The starting design was a nanobody (VHH) against a D,D-heptose 1,7-bisphosphate phosphatase from the Terrabacteria group. All structures and binding effects here were computed, not observed. Numbering is sequential along each chain.

Target: MLYIFDLDDTLISSYMRNPGRVYDEWHVLPRRRERLAELLQEGHTIGIATNQAGVAFGHVTEVQVEAKIAAALLALGLPEDTPYEACYGHERGRLKEYRGKPRIICRKPSGHMIRELMARFPQATATGVVYVGDRPEDQAAAEDAGVQFRWAEDFFAEPMTLDAG

Starting nanobody: QVQLQESGGGLVQAGGSLRLSCAASGRTSSIDGMGWYRQAPGKERELVATINSERNIIYADSVRGRFTIARDNAKNTVYLQMNSLNPEDTAVYYCNAYTFPGKDEEPIDYWGQGTQVTVSS

Modelled complex:
Amino acid sequence: MLYIFDLDDTLISSYMRNPGRVYDEWHVLPRRRERLAELLQEGHTIGIATNQAGVAFGHVTEVQVEAKIAAALLALGLPEDTPYEACYGHERGRLKEYRGKPRIICRKPSGHMIRELMARFPQATATGVVYVGDRPEDQAAAEDAGVQFRWAEDFFAEPMTLDAG
Amino acid sequence: QVQLQESGGGLVQAGGSLRLSCAASGRTSSIDGMGWYRQAPGKERELVATINSERNIIYADSVRGRFTIARDNAKNTVYLQMNSLNPEDTAVYYCNAYTFPGKDEEPIDYWGQGTQVTVSS
Repeated sequence: MLYIFDLDDTLISSYMRNPGRVYDEWHVLPRRRERLAELLQEGHTIGIATNQAGVAFGHVTEVQVEAKIAAALLALGLPEDTPYEACYGHERGRLKEYRGKPRIICRKPSGHMIRELMARFPQATATGVVYVGDRPEDQAAAEDAGVQFRWAEDFFAEPMTLDAG
Repeated sequence: QVQLQESGGGLVQAGGSLRLSCAASGRTSSIDGMGWYRQAPGKERELVATINSERNIIYADSVRGRFTIARDNAKNTVYLQMNSLNPEDTAVYYCNAYTFPGKDEEPIDYWGQGTQVTVSS
């Protein structure tokens, strides 16, 4: 199957929740690394679809986002070439180049990023794709793409054979 | 609330320099970043430079290498040093401060009243 994940508050902590709001200070959330390793060992494919409107609001650059995603892939134990889609556009953004089409068409609740990830895998069908997220716009994006949705809280709370706690 | 007070604008000849200042007051501990925007006649307001609480700095391409932003956290003040000015830099310059109130990545912005910068040829 193809498992697609949101990033912030799904796999890693959001920098916006840290007291100092430091962009590069984040951590892998509980059980994420182990669960992802299990999915890879079972022969599944992993992708990431994330809204990153900090670029549209002039808080960070695309290069900074790309660097953070690369660091997150490493910390999650995912391959360096793990496919991802990041959407930088926002209709109310401060940077003009990010306020309009085509930059905004990818933003969740649109299923655009999910469809782009599916297109990279010739055998992917809607029934073979699961989107995992933590916000209502994640659920809406899965609906728009016609794929199964799972809440991150439920997906990562499911006991594996080793959950002794 | 956050209030912003700007100073340092004026008239300068092409090739000249100006230094803008903006002091923040009020609930300044919530500020995630500060910056400068400008609006020329008949154009939309555009970003010039931002600096966040970790001193990550972004410049618009049109000003990179000529403008320098700096922040004095102790005084909650941001500065814009503008060098090698040309007539295309003529605009009203607005101080901005922003905070992120939640998970949505959409900030709340606070704006100064603006200060006119005029570069004569």

The binder's CDR3 lay across target M16, F57 and H59, with CDR2 beside target G58 to T61. Binder D32, D104, E106, D109 and framework E44 formed salt bridges with target R21, R135, R92, R94 and R99, respectively. Each mutation below was made in the binder, on the best design so far, the current lead.

The predicted effect of E54→N in CDR2 was favorable. Glutamate had only rested against target V22, whereas the shorter, neutral asparagine hydrogen-bonded to the backbone of target R21, V22 and Y23. This variant became the current lead.

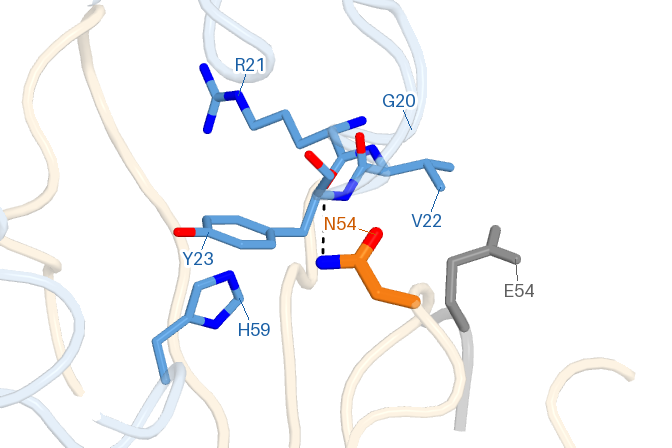
E54→N near target R21, V22 and Y23, with the old side chain gray, the new one orange and target residues blue. Each close-up shows one of several predicted models, with close polar atoms joined by dashes; the discussion ignores those that don't recur across predictions.

With K103→Y in CDR3, the modelled grip loosened. Lysine had sat near the like charges of target R17 and R135, and tyrosine moved to target D8, S14 and Y15. The pose shifted and binder E44 lost its salt bridge, which may have outweighed any relief from repulsion.

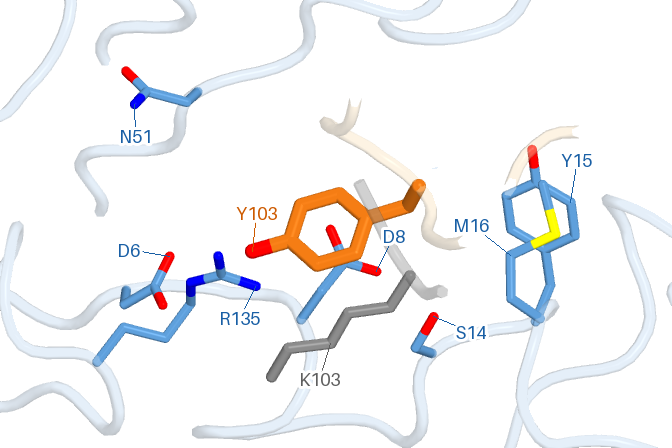
K103→Y near target D8, S14 and Y15, with the old binder laid onto the new pose.

P107→R in CDR3 looked like a large step backward in predicted binding. Proline had rested on target F57, and with arginine the binder could not be placed reliably. A long, positive side chain probably suited this arginine-rich surface poorly.

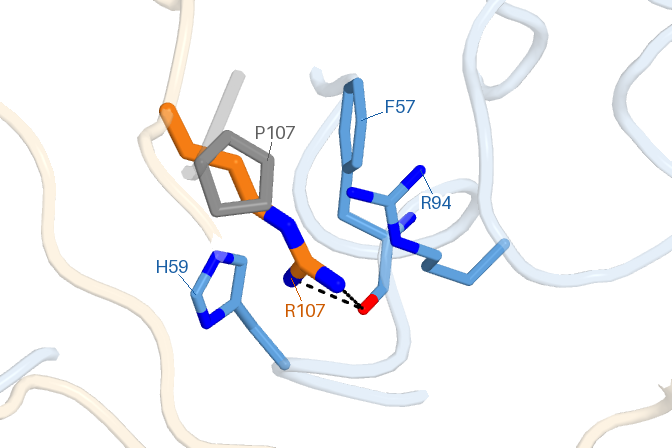
P107→R near target F57, H59 and R94.

The computed effect of Y98→F in CDR3 was detrimental. The ring still met target R94, but its contact and hydrogen bond with target H59 disappeared. Only a hydroxyl had been removed, suggesting that this bond mattered.

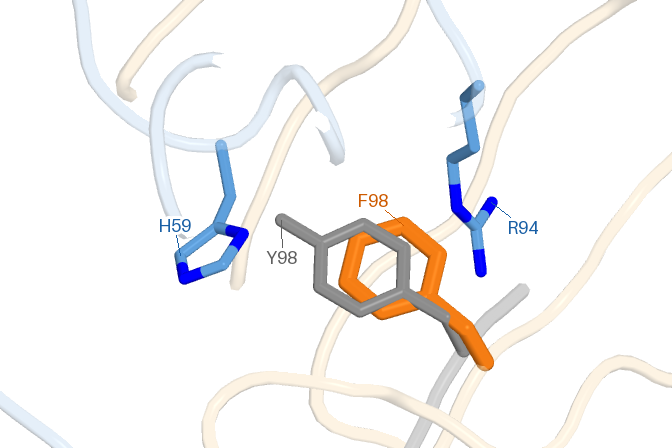
Y98→F beside target H59 and R94.

The predicted hold of the F100→Y variant slackened. This CDR3 phenylalanine had touched target M16, R21 and H59. Tyrosine hydrogen-bonded to the backbone of target G54 but left M16 and R21 as the pose shifted, apparently a poor trade.

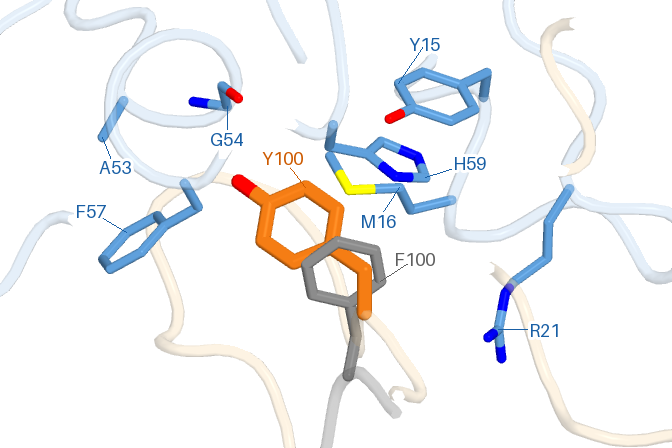
F100→Y among target M16, R21, G54 and H59.

P107→G looked like a setback in the predictions. Glycine gave up target F57 and only grazed target R92, and the binder shifted. With both replacements faring worse, proline likely supplied a compact nonpolar contact and useful loop stiffness.

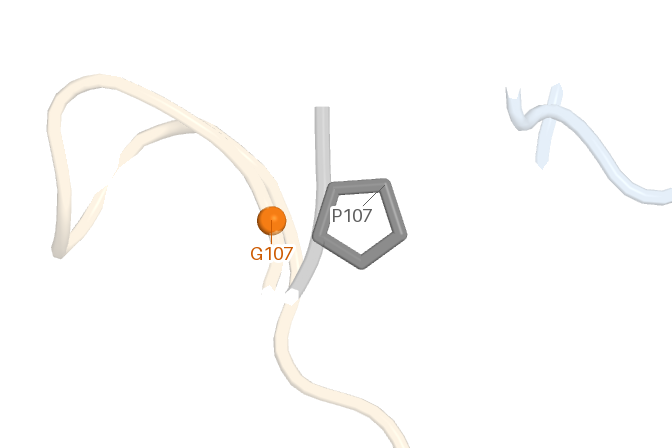
P107→G with the old binder laid onto the new pose and no target residue close enough to draw.

The modelled effect of N54→P was unfavorable. Proline touched target Y23, H59 and V60 but, having no hydrogen-bond donor, could not replace asparagine's bonds to the target backbone.

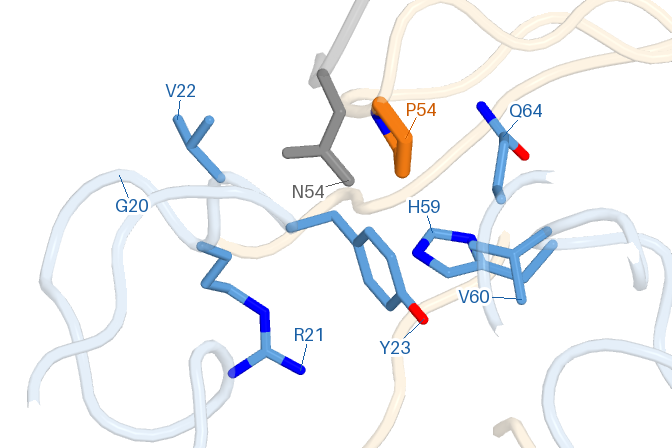
N54→P near target R21, V22, Y23, H59 and V60.

I58→N in CDR2 loosened the computed grip. Isoleucine had lain against target G58, V60 and T61. Asparagine hydrogen-bonded to the backbone of target G58 and touched target L95, which seemingly did not make up for the lost hydrophobic contact.

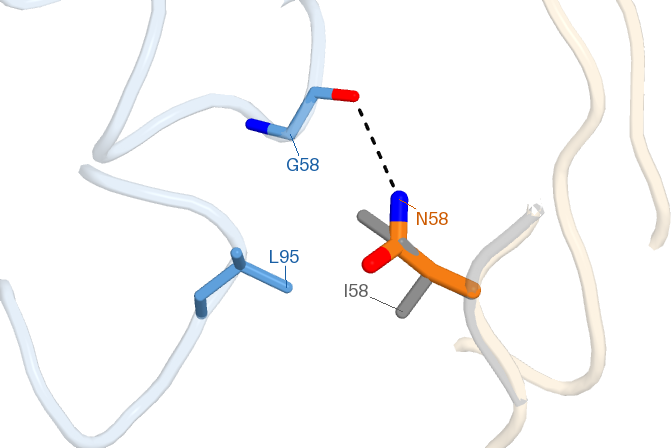
I58→N near target G58 and L95, with the old binder laid onto the new pose.

N52→T in CDR2 looked like an improvement in predicted binding. Threonine stayed against target H59 but lost asparagine's hydrogen bonds to it, while binder W111 gained contact with target R94. These contacts do not clearly explain the gain. The new lead carried E54→N and N52→T.

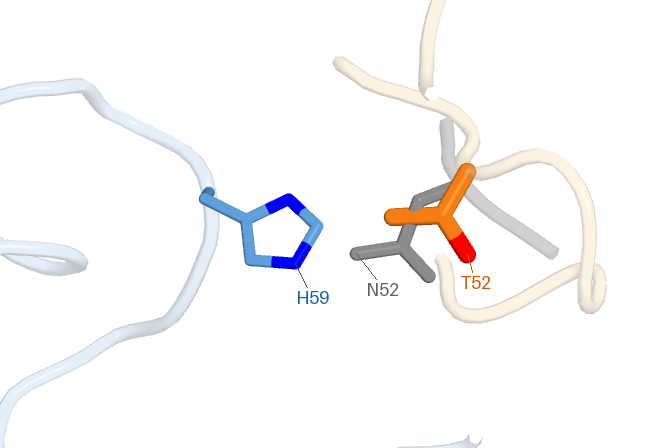
N52→T beside target H59.

The predicted effect of E105→Q in CDR3 was about neutral. Glutamate had touched target M16 and hydrogen-bonded to target Y15 and the G54 backbone. Glutamine lay against target R135 instead, in a shifted pose where new contacts, including binder L47 and T50 on target R94, may have offset the losses. The lead was unchanged.

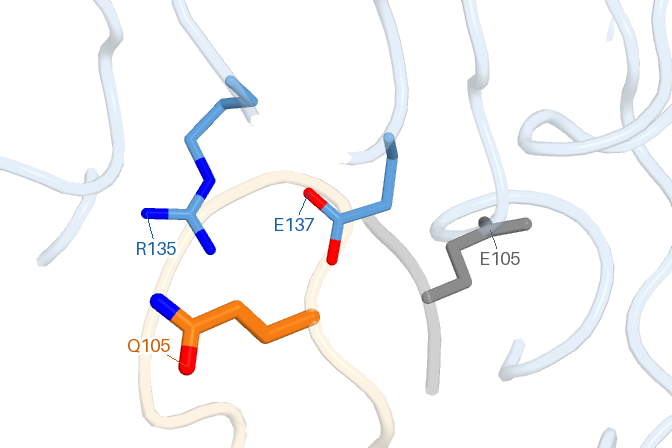
E105→Q near target R135 and E137, with the old binder laid onto the new pose.

With G102→W in CDR3, the modelled grip loosened sharply. Glycine's backbone had hydrogen-bonded to target R21, whereas tryptophan merely brushed target R17. The pose shifted and neighboring binder F100 and K103 lost contacts, suggesting that the loop could not accommodate such bulk.

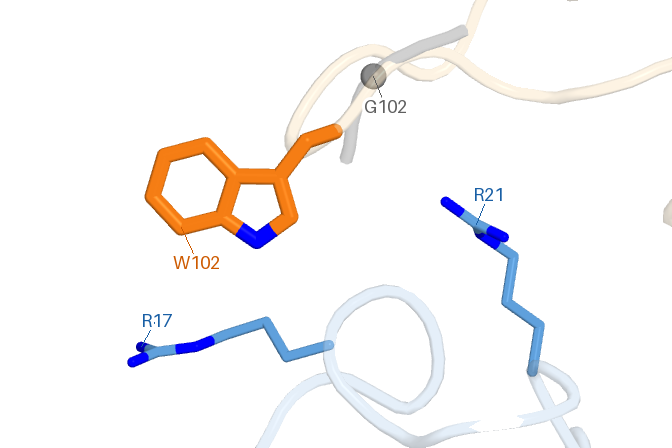
G102→W near target R17 and R21.

N54→Q looked like a major step backward in the predictions. In this lead, asparagine only touched target V22. The longer glutamine hydrogen-bonded to the backbone of target R21 and Y23, but the pose shifted and framework contacts with target R94, K96 and R99 were lost. Backbone bonding alone therefore seemed insufficient here.

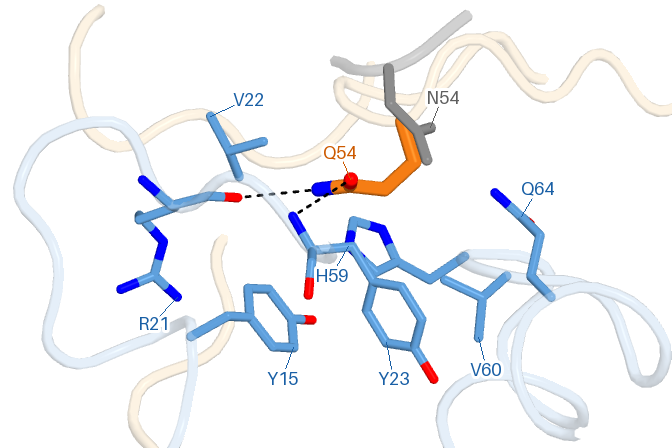
N54→Q near target R21, Y23, H59 and V60, with the old binder laid onto the new pose.

The computed effect of D104→Q in CDR3 was detrimental. Both residues only skimmed target M16, so the cost may have been indirect: neighboring binder E105 lost its contacts with target Y15 and M16, though it gained a salt bridge with target R107.

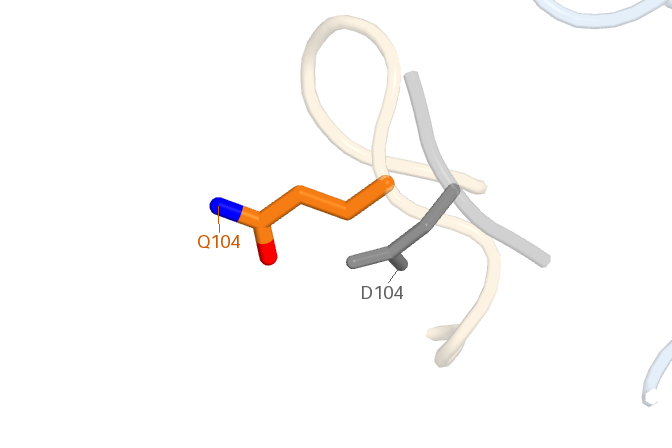
D104→Q, with no target residue close enough to draw.

The predicted hold of the I58→S variant weakened greatly. Isoleucine had covered target H59, V60 and T61, and serine yielded no dependable placement of the binder. As with asparagine, a polar residue seemed a poor substitute for hydrophobic bulk.

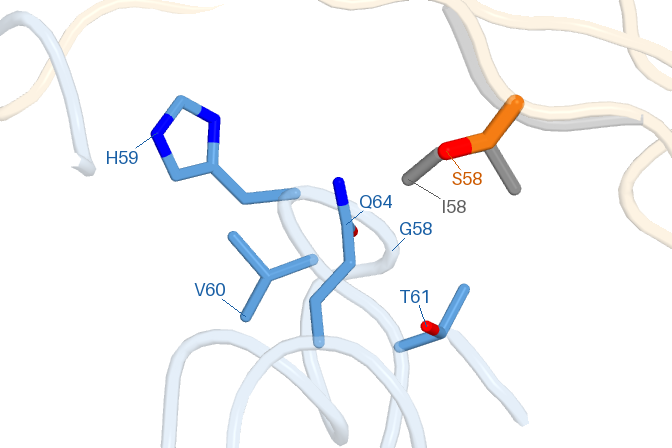
I58→S near target H59, V60 and T61, with the variant laid onto the earlier design's pose.

D32→L in CDR1 looked like a severe setback in modelled binding. Aspartate had formed a salt bridge with target R21, which leucine cannot do, and the binder's position became uncertain.

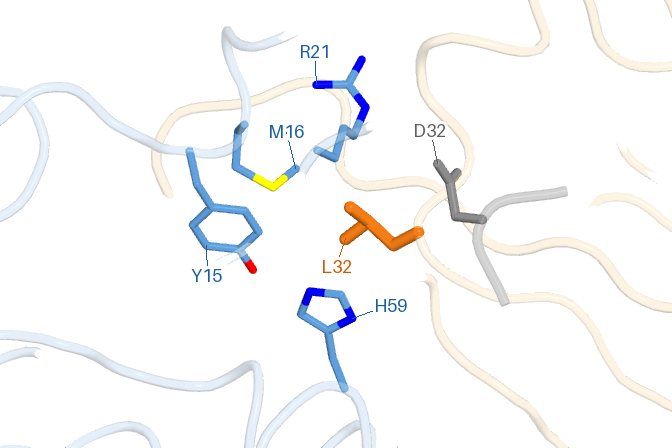
D32→L near target M16, R21 and H59.

The predicted effect of D109→S in CDR3 was strongly detrimental. Short, uncharged serine could not replace the salt bridge with target R94, and no reliable complex emerged. That charge pair was probably an anchor.

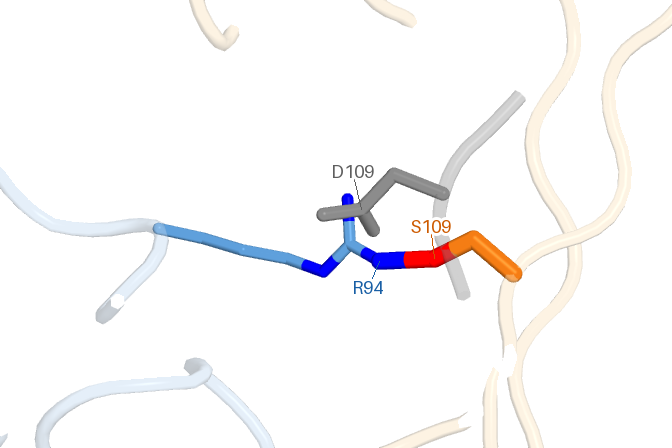
D109→S beside target R94.

E105→Y tightened the predicted grip. Like glutamate, tyrosine hydrogen-bonded to target Y15 and touched target M16 and G54. It gave up the bond to the G54 backbone but reached target A53, and its own backbone bonded to target H90. The pose shifted, with several of the same changes elsewhere as for glutamine, so the ring's fit on this largely uncharged patch plausibly made the difference. The mutation was kept.

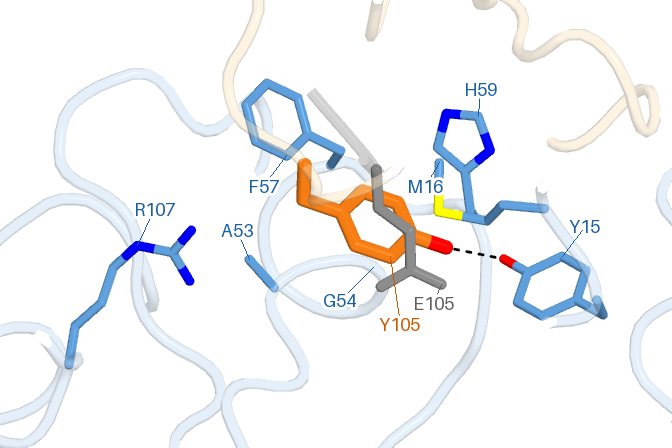
E105→Y among target Y15, M16, A53 and G54.

The best design overall combined N52→T, E54→N and E105→Y. It was predicted to bind far better than the start, with a confidently modelled interface.

Final nanobody: QVQLQESGGGLVQAGGSLRLSCAASGRTSSIDGMGWYRQAPGKERELVATITSNRNIIYADSVRGRFTIARDNAKNTVYLQMNSLNPEDTAVYYCNAYTFPGKDYEPIDYWGQGTQVTVSS

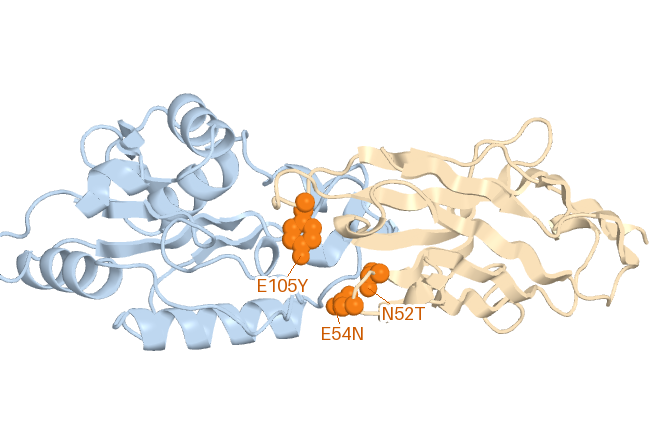
The final complex, with the target pale blue, the binder pale orange and side chains that differ from the start as orange spheres.

Against this target, the predictions favor acidic side chains facing the arginines around a ring-rich center. Binder D32 paired with target R21, and binder D109 with target R92 and R94. Binder D104, which finally paired with target R135, was also better kept acidic. In the center, the preferred binder residues were Y98, with its hydroxyl on target H59, F100 against target M16 and F57, Y105 on the target patch of Y15, M16, A53 and G54, and P107 on target F57.

In CDR2, the predictions favor threonine at 52, a short amide at 54 and hydrophobic isoleucine at 58, which ended up against target R94 and L95. They argue against removing the charge of binder D32 or D109, adding bulk at G102 or K103, replacing P107 with arginine or glycine, making position 58 polar, or putting glutamine or proline at 54. A new hydrogen bond was not reason enough to keep a mutation, since several variants gained one and still had weaker predicted binding.